The target was a prolyl 4-hydroxylase alpha subunit Fe(2+) 2OG dioxygenase domain-containing protein.

Target sequence: MAKLEIKENVMPTSYVRHLYNVVTDVSFDWHYIHDATFEEQRTGSPSFSHLLYNNGHKSPHFNTFIPPLLEAVGEVNLIRVRLGCLLSNILNPQNNTHVDFEYPHMVGLYYINDADGPTCVWTEDGLQKVEAQSNRFVLFDGKYKHASTCPMAMPSRFVITYNFTQ

Starting minibinder sequence: FKYKKKYLEIARKYGIDKELMLDFLREGDEYERKIEEAKERVEKSGSKEDIEELKELERRYKQFLVYLEIFAMLNIEKYLARQ

Folding the sequences together gives this model.
């Protein structure tokens, strides 16, 4: 039984391009996040996020970005949905390892674009790396620590993080 | 693509980005072509592989139609909210 479930080509290609156009539009509400780590004394790479869903509150973009979860998993009990944007960094750094919540939950990751920065997940089987490939959905138990990697060759890495219970 | 005229008219009427709509419509054309070709292969060979390919293409085409409609509906709602 695989610790990570990976699905390819979850959405129609034209819809994925639509999602990309939304997140790259000049008017899209990105919020700056300083990605400094408290444990390793590293300065974090700048990143941006957009909170799509939290505790019943939905952004105006929620309906646009929920379909990948519905197609890959189905109906769930949502905790939080967040869009993330990692910027190019010539050091190609791995960000801090973390879990999203300490209580039981699932993690879904949906990659909007191709980027040279894998997601790293530590399971009982050791370190597993998932390349950021457009239209890919990754599902794993939220108990597993994971970390993102900033791209080097690609200018940006756009990912939707879904936190939910089944 | 059988619904091309419909969605081009919707795009014109509601100010939907023409190039983005054309991208969707090209995907629709591609599905119809692939399904036609897959049906020909099933007719000629009847193999399990060809039958399964056709079923998957038809499933993907139905999914595509759903999200084309959702894309259009979300843009219509945005347009009407600005009126």
């Amino acid at each position: 039984m695989a610790k990570l479930e990976i699905k390819e080509n979850v959405m129609p290609t034209s819809y994925v391009r639509h999602l990309y156009n939304v997140v790259t539009d000049v008017s899209f509400d990105w919020h700056y996040i300083h990605d400094a780590t408290f444990e390793e004394q590293r300065t974090g790479s700048p990143s941006f996020s957009h909170l799509l869903y939290n505790n019943g509150h939905k952004s105006p973009h929620f309906n646009t970005f929920i379909p990948p979860l519905l197609e890959a998993v189905g109906e769930v009990n949502l905790i939080r949905v967040r869009l993330g944007c990692l910027l190019s960094n010539i050091l190609n750094p791995q960000n801090n390892t973390h879990v999203d919540f300490e209580y039981p939950h699932m993690v879904g990751l949906y990659y909007i674009n191709d980027a040279d920065g894998p997601t790293c997940v530590w399971t009982e089987d050791g370190l597993q790396k998932v390349e950021a490939q457009s239209n890919r959905f990754v599902l794993f138990d939220g108990k597993y620590k994971h970390a993102s990697t900033c791209p080097m060759a690609m200018p940006s890495r756009f990912v939707i993080t879904y936190n939910f219970t089944q | 693509f059988k619904y091309k005229k419909k969605y081009l008219e919707i795009a014109r009427k509601y100010g939907i980005d023409k190039e983005l709509m054309l991208d969707f419509l090209r995907e629709g054309d591609e599905y119809e072509r692939k399904i036609e070709e897959a049906k020909e292969r099933v007719e000629k060979s009847g193999s399990k592989e060809d039958i399964e390919e056709l079923k998957e293409l038809e499933r993907r085409y139905k999914q595509f139609l759903v999200y084309l409609e959702i894309f259009a509906m979300l843009n219509i709602e945005k347009y009407l909210a600005r009126q």

All structures and changes in binding described here were predicted by computation, not measured.

## Candidate 1: Arg60→Met/Gln63→Met

In the starting design, the first baseline, both residues lay on binder helix 3. Arg60 hydrogen-bonded to the backbone of target Asn9, while Gln63 bonded to the target's Val10 backbone and Glu71 and rested against its Pro12. The calculation strongly disfavored the methionines. Met63 still lay against target Pro12 and Glu71, but Met60 found no steady partner and the hydrogen bonds were gone. Nonpolar contact apparently could not replace them.

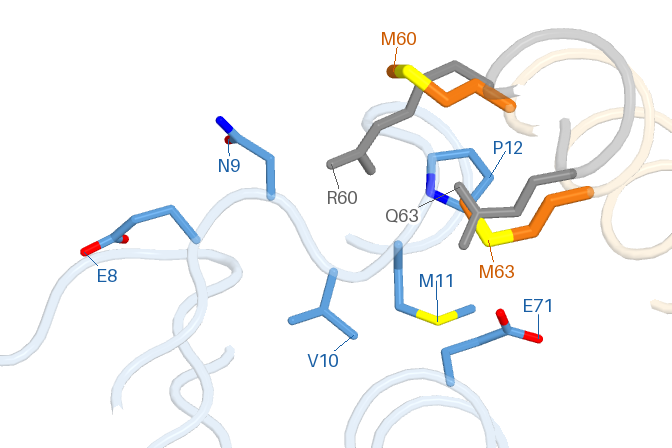
Arg60→Met/Gln63→Met near target Asn9, Val10, Pro12 and Glu71, with old side chains gray, new ones orange and target residues blue. Here and below, any dashes link polar atoms that lie close in one sampled model; the description keeps to bonds found in a majority of the models.

## Candidate 2: Leu20→Phe/Arg60→Lys

Leu20, on binder helix 2, lay against target His18, and Arg60 both touched and hydrogen-bonded to target Asn9. Predicted affinity was essentially unchanged, and the baseline stayed. Phe20 met target Asn21 instead, Lys60 kept the backbone bond, and binder Leu74 gained contact with target Thr64. Lysine, another long, positively charged hydrogen-bond donor, seemed able to stand in for arginine.

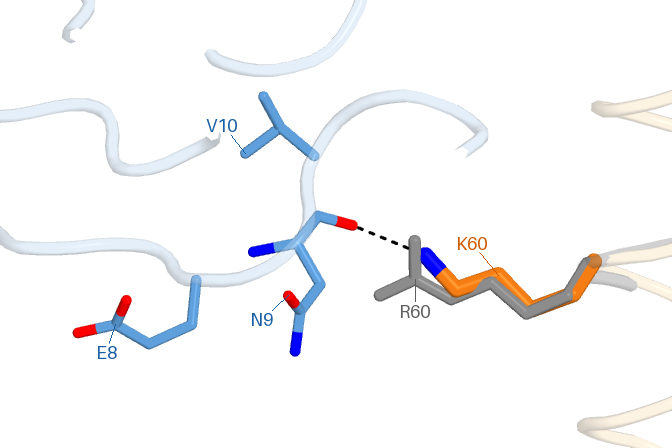
Arg60→Lys beside target Glu8, Asn9 and Val10.

## Candidate 3: Asp23→His/Gln63→Tyr

Asp23, on binder helix 2, formed a salt bridge with target Arg17, while Gln63 linked target Val10 and Glu71. With both replaced, predicted affinity was much lower. The binder could not be placed reliably, so its new contacts were unknown. Losing the negative charge or forcing a ring into the glutamine's space could each have been responsible.

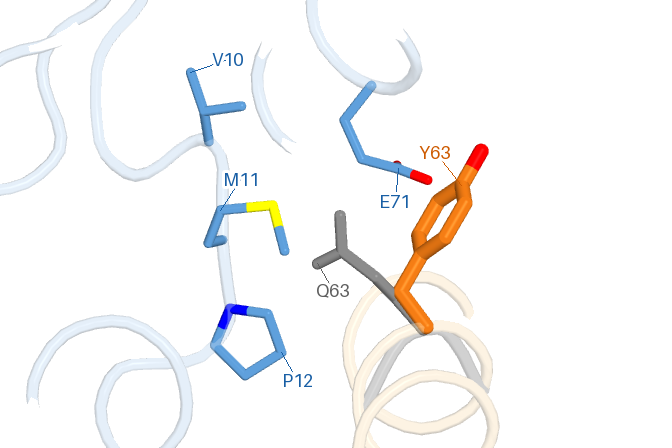
Gln63→Tyr, overlaid on the baseline pose, near target Val10, Pro12 and Glu71.

## Candidate 4: Gln63→Arg/Phe64→Leu

These neighbors on binder helix 3 both touched target Pro12, with Gln63 also supplying its hydrogen bonds. The candidate was disfavored by the calculation. Arg63 formed a salt bridge with target Glu71 but gave up the target's Val10 and Pro12. Leu64 stayed on that proline, while binder Phe24 lost contact with target His18. The new charge pair may have been a poor exchange for the glutamine's close fit.

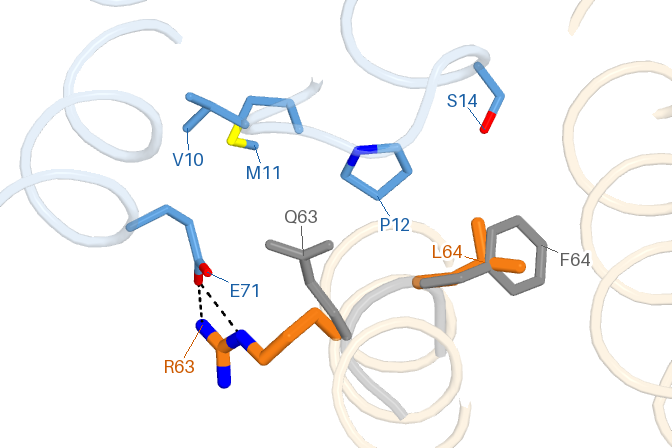
Gln63→Arg/Phe64→Leu with target Val10, Pro12, Ser14 and Glu71.

## Candidate 5: Glu27→Phe/Phe71→Asn

Glu27, on binder helix 2, hydrogen-bonded to the backbone of target Thr13 and Ser14 and to the serine's side chain. Binder Phe71, on helix 3, leaned on target His18. The pair of changes was strongly disfavored, and no dependable complex emerged. Target Thr13 and Ser14 begin a helix, where exposed backbone NH groups suit a carboxylate. Phenylalanine cannot accept those bonds, a plausible cost alongside the ring lost at binder position 71.

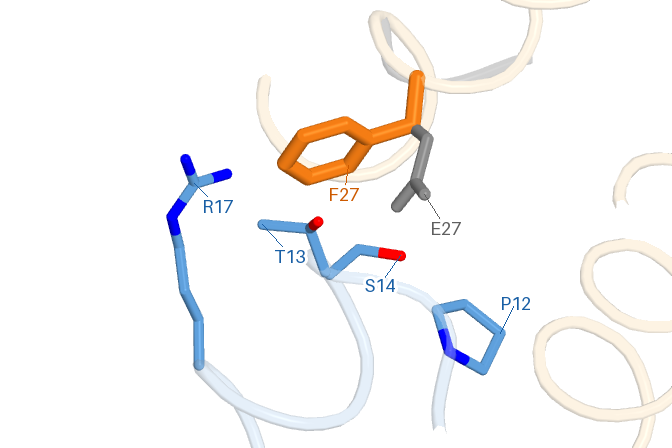
Glu27→Phe, overlaid on the baseline pose, near target Pro12, Thr13 and Ser14.

## Candidate 6: Asp23→Ser/Arg60→Glu

Binder Asp23 paired with target Arg17, and binder Arg60 bonded to the backbone of target Asn9. Predicted affinity fell sharply, leaving the binder's position uncertain. Serine cannot form a salt bridge, and glutamate cannot donate a hydrogen bond as arginine does. Repulsion from nearby target Glu8 may have added to the penalty.

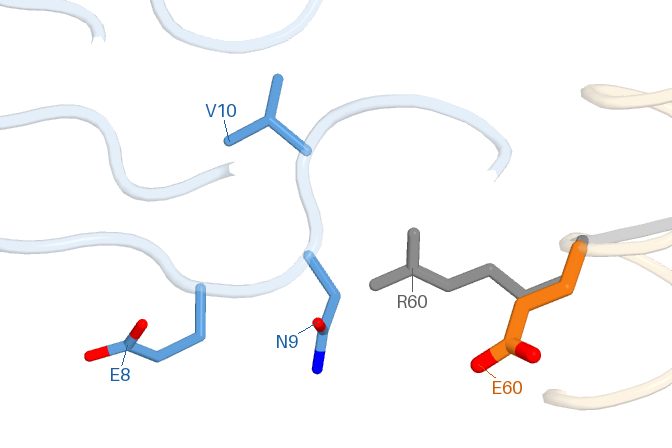
Arg60→Glu, superimposed on the baseline pose, beside target Glu8, Asn9 and Val10.

## Candidate 7: Phe24→Ile/Tyr67→Arg

Phe24, on binder helix 2, covered target Ser14, Tyr15 and His18. Binder Tyr67, on helix 3, nestled among target Met11, Pro12, Tyr15 and Pro67 and hydrogen-bonded to target Glu71. The calculation weighed heavily against this candidate and gave no trustworthy arrangement. That largely nonpolar patch probably suited broad rings better than a smaller branched chain and a flexible cation.

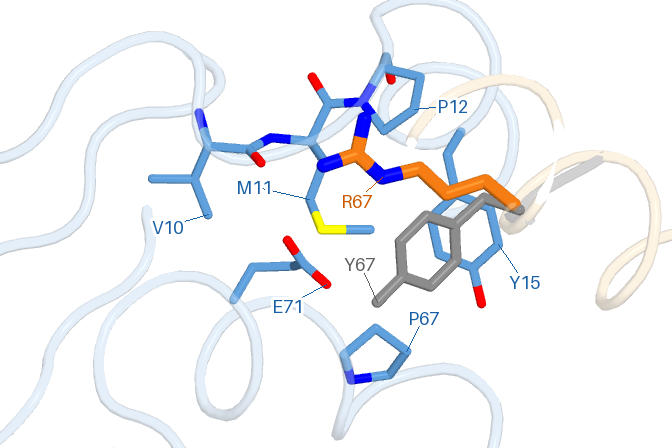
Tyr67→Arg, overlaid on the baseline pose, among target Met11, Pro12, Tyr15, Pro67 and Glu71.

## Candidate 8: Gln63→Phe/Phe64→Leu

The binder's adjacent residues over target Pro12 changed again, removing the amide that bonded to target Val10 and Glu71. Predicted affinity was far lower, with no clear binding geometry. Candidate 4 had carried the same Leu64 and suffered less, which suggested that a rigid, nonpolar ring fitted position 63 even more poorly than arginine.

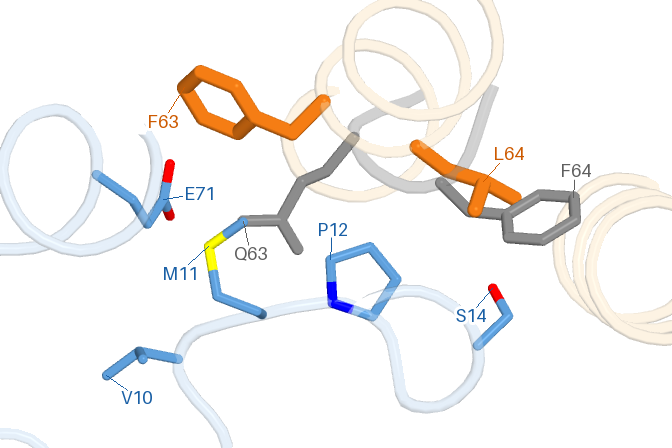
Gln63→Phe/Phe64→Leu near target Val10, Pro12, Ser14 and Glu71.

## Candidate 9: Phe24→Asn/Glu27→Lys

Binder Phe24 lay along the target helix bearing Ser14, Tyr15 and His18, and binder Glu27 capped its start. The candidate was heavily disfavored and could not be positioned with confidence. Lysine would bring positive charge to a helix end that generally prefers negative charge, while asparagine would offer little of the ring's surface. Either could explain the loss.

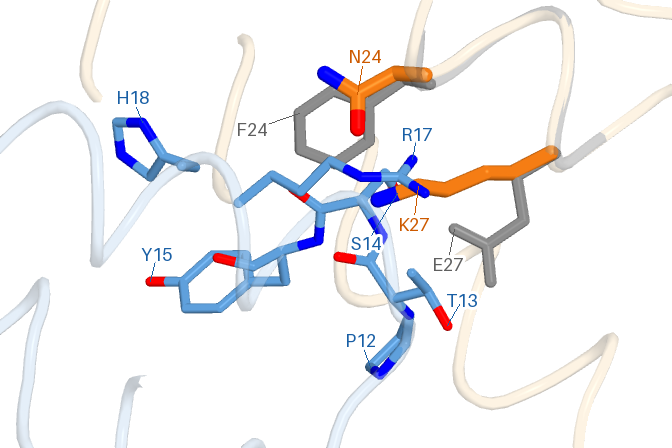
Phe24→Asn/Glu27→Lys, overlaid on the baseline pose, along target Thr13, Ser14, Tyr15 and His18.

## Candidate 10: Asp23→Pro/Phe64→Gly

In the baseline, Asp23 held target Arg17 and Phe64 covered target Pro12. A large drop in predicted affinity followed these changes, and the modelled complex was unreliable. Besides removing side-chain contacts, they may have weakened the binder's helices, since proline interrupts helical hydrogen bonding and glycine loosens the backbone.

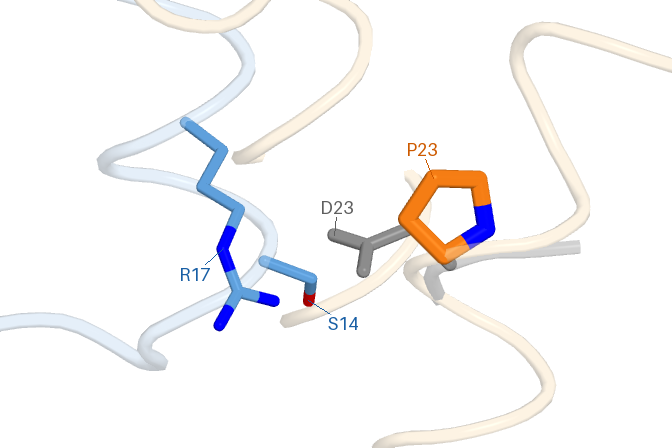
Asp23→Pro, superimposed on the baseline pose, near target Ser14 and Arg17.

## Candidate 11: Glu43→Ala/Phe64→Leu

Glu43, on binder helix 2, had no lasting contact with the target, whereas Phe64 touched target Pro12. The calculation favored this candidate, and it became the baseline. Ala43 likewise had no steady partner, Leu64 kept the proline contact, and binder Phe24 lost target His18. These contacts did not explain the gain, and neither change was tested alone. The result did suggest that candidates 4 and 8 had suffered mainly from replacing Gln63.

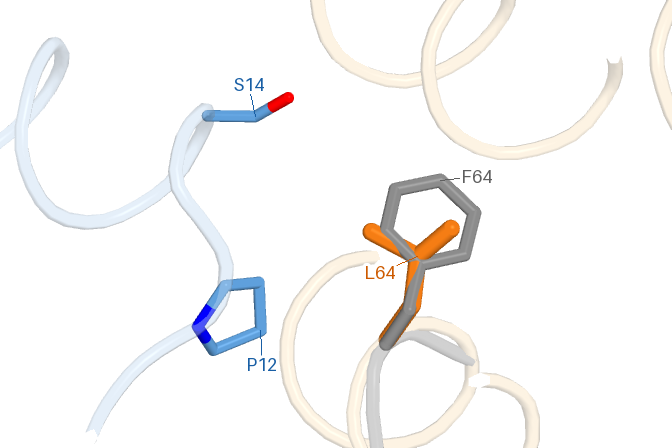
Phe64→Leu beside target Pro12 and Ser14.

## Candidate 12: Glu27→Ile/Phe71→Glu

Binder Glu27 still bonded to target Thr13 and Ser14, and binder Phe71 still met target His18. Predicted affinity was much lower than for the new baseline, and no credible placement was found. As in candidate 5, the helix cap and an aromatic contact were removed together. An aliphatic residue at position 27 and an acid at 71 apparently could not make up for them.

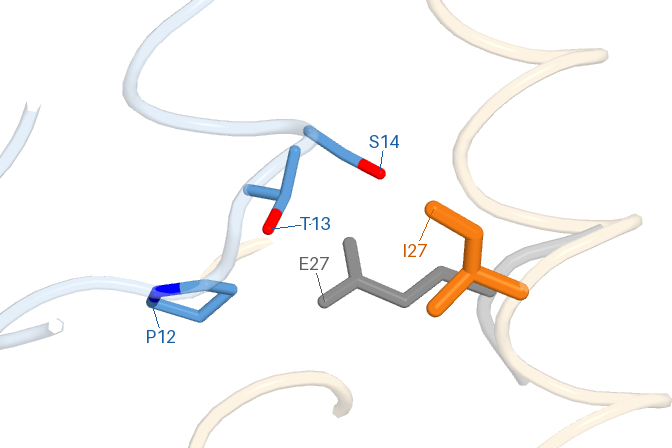
Glu27→Ile, overlaid on the baseline pose, near target Pro12, Thr13 and Ser14.

## Candidate 13: Leu25→Ile/Val66→Lys

Neither Leu25 on binder helix 2 nor Val66 on helix 3 touched the target consistently. Predicted affinity was higher, and both changes were carried forward. Ile25 remained without a steady contact, but Lys66 formed a salt bridge with target Glu71. This was the likelier source of the gain, though it was not isolated. Unlike Arg63 in candidate 4, the lysine supplied a charge partner while leaving Gln63 in place.

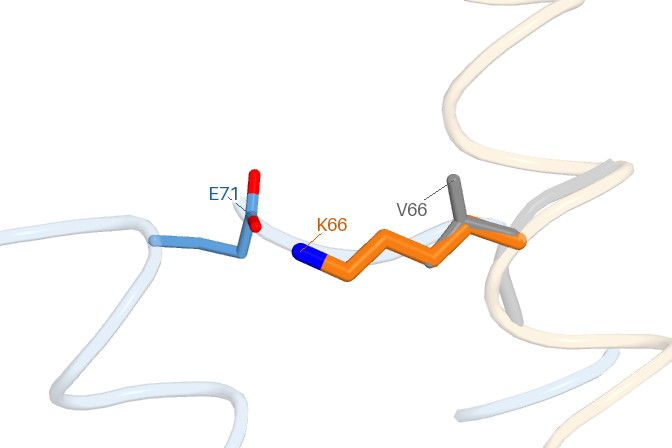
Val66→Lys with target Glu71.

## Candidate 14: Leu64→Glu/Leu74→Arg

On helix 3 of this baseline, Leu64 rested on target Pro12 and Leu74 on target Asn63. The charged replacements were strongly disfavored by the calculation, which did not settle on a complex. Both phenylalanine and leucine had served at position 64, so the proline probably needed a nonpolar neighbor, as candidate 10 also hinted. The part played by Arg74 could not be separated.

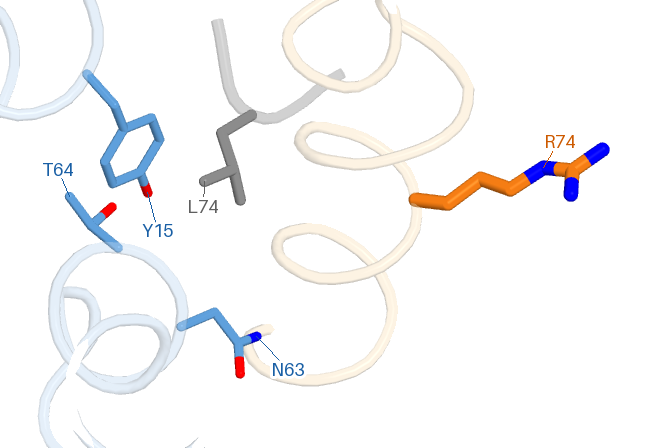
Leu74→Arg, superimposed on the baseline pose, near target Tyr15, Asn63 and Thr64.

## Candidate 15: Leu20→Gly/Gln63→Ala

Binder Leu20 now touched target Arg17 and His18, while Gln63 retained its contacts with target Val10, Pro12 and Glu71. Trimming both lowered predicted affinity. Gly20 made no persistent contact, and Ala63 only grazed the proline. Lost packing and hydrogen bonds were the probable cause. The penalty was milder than in candidates with a ring at position 63, perhaps because alanine crowded nothing.

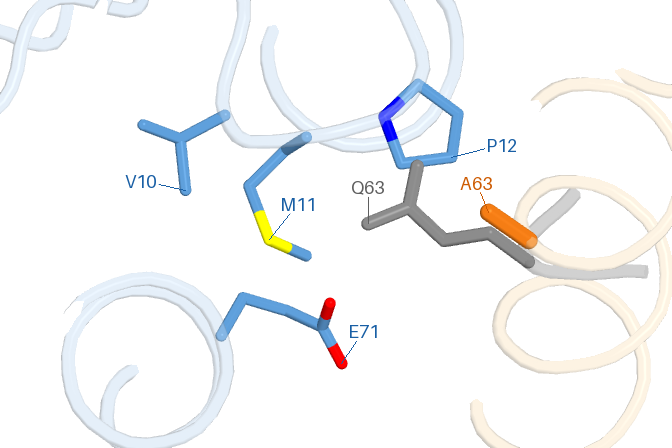
Gln63→Ala near target Val10, Pro12 and Glu71.

## Candidate 16: Glu27→Met/Gln63→Leu

These binder residues bonded to the target backbone on either side of its Pro12, Glu27 at Thr13 and Ser14 and Gln63 at Val10. The candidate was strongly disfavored, and its binding mode was unresolved. Methionine and leucine roughly preserve size but lack the polar ends, which pointed to hydrogen bonding as the main requirement here.

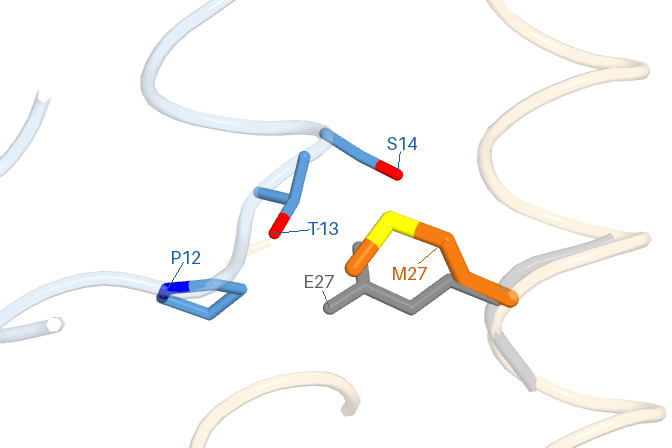
Glu27→Met, overlaid on the baseline pose, beside target Pro12, Thr13 and Ser14.

## Candidate 17: Arg12→Glu/Leu20→Glu

Arg12, on binder helix 1, had no stable target partner, and Leu20 lay against target Arg17 and His18. Predicted affinity was higher, making this the baseline. Glu20 both touched and hydrogen-bonded to target His18 and Asn21, and binder Asp23 gained contact with target Ser14. A carboxylate probably matched these polar side chains better than leucine, phenylalanine or glycine had. Binder Glu12 made no steady contact, although an indirect contribution remained possible.

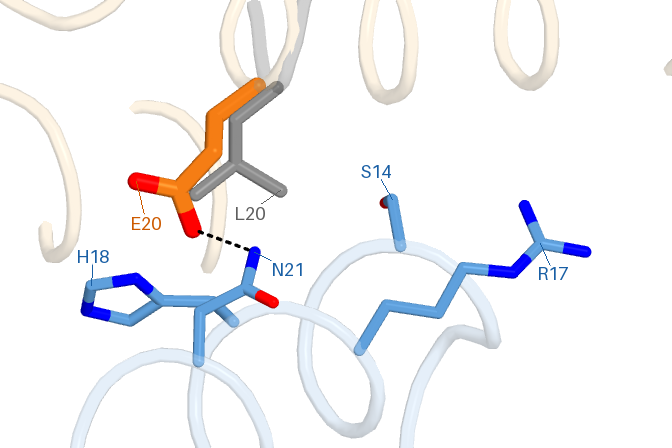
Leu20→Glu with target Ser14, Arg17, His18 and Asn21.

## What the predictions favored

Candidate 17 was the best design overall, with predicted affinity far higher than at the start. It carried Arg12→Glu/Leu20→Glu/Leu25→Ile/Glu43→Ala/Phe64→Leu/Val66→Lys.

Final sequence: FKYKKKYLEIAEKYGIDKEEMLDFIREGDEYERKIEEAKERVAKSGSKEDIEELKELERRYKQLLKYLEIFAMLNIEKYLARQ

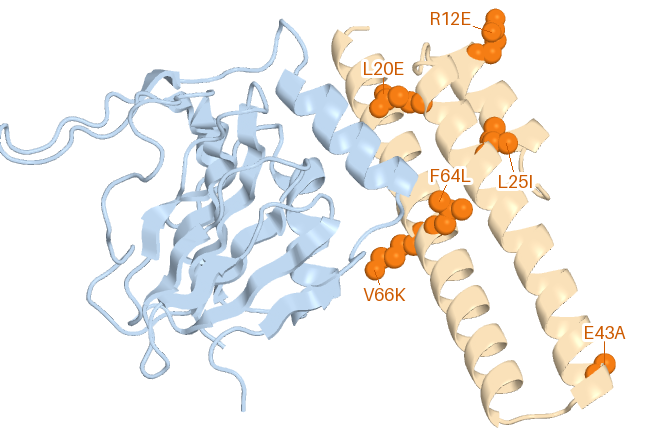
The final complex, with the target pale blue, the binder pale orange and side chains that differ from the start as orange spheres.

The predictions favored a binder that hydrogen-bonded to the backbone around target Pro12. This called for glutamate at binder position 27 to cap the target helix, glutamine at 63 to link target Val10 and Glu71, and arginine or lysine at 60 to reach target Asn9. Packing came from aromatic residues at binder positions 24, 67 and 71, leucine or phenylalanine at 64, and leucine at 74. Around these, the favored design matched the target's polar side chains, with Asp23 facing target Arg17, Lys66 facing target Glu71, and Glu20 facing target His18 and Asn21.

The calculation disfavored every candidate that replaced Glu27 or Gln63, even with residues of similar size. It also went against those that removed Asp23 or the rings at 24, 67 and 71, reversed the charge at 60, put charges at 64 and 74, or placed proline or glycine in the contacting helices. Because changes came in pairs, each single-position preference remained an inference. Overall, the predictions favored keeping the backbone hydrogen bonds and nonpolar packing intact while adding complementary polar partners beside them.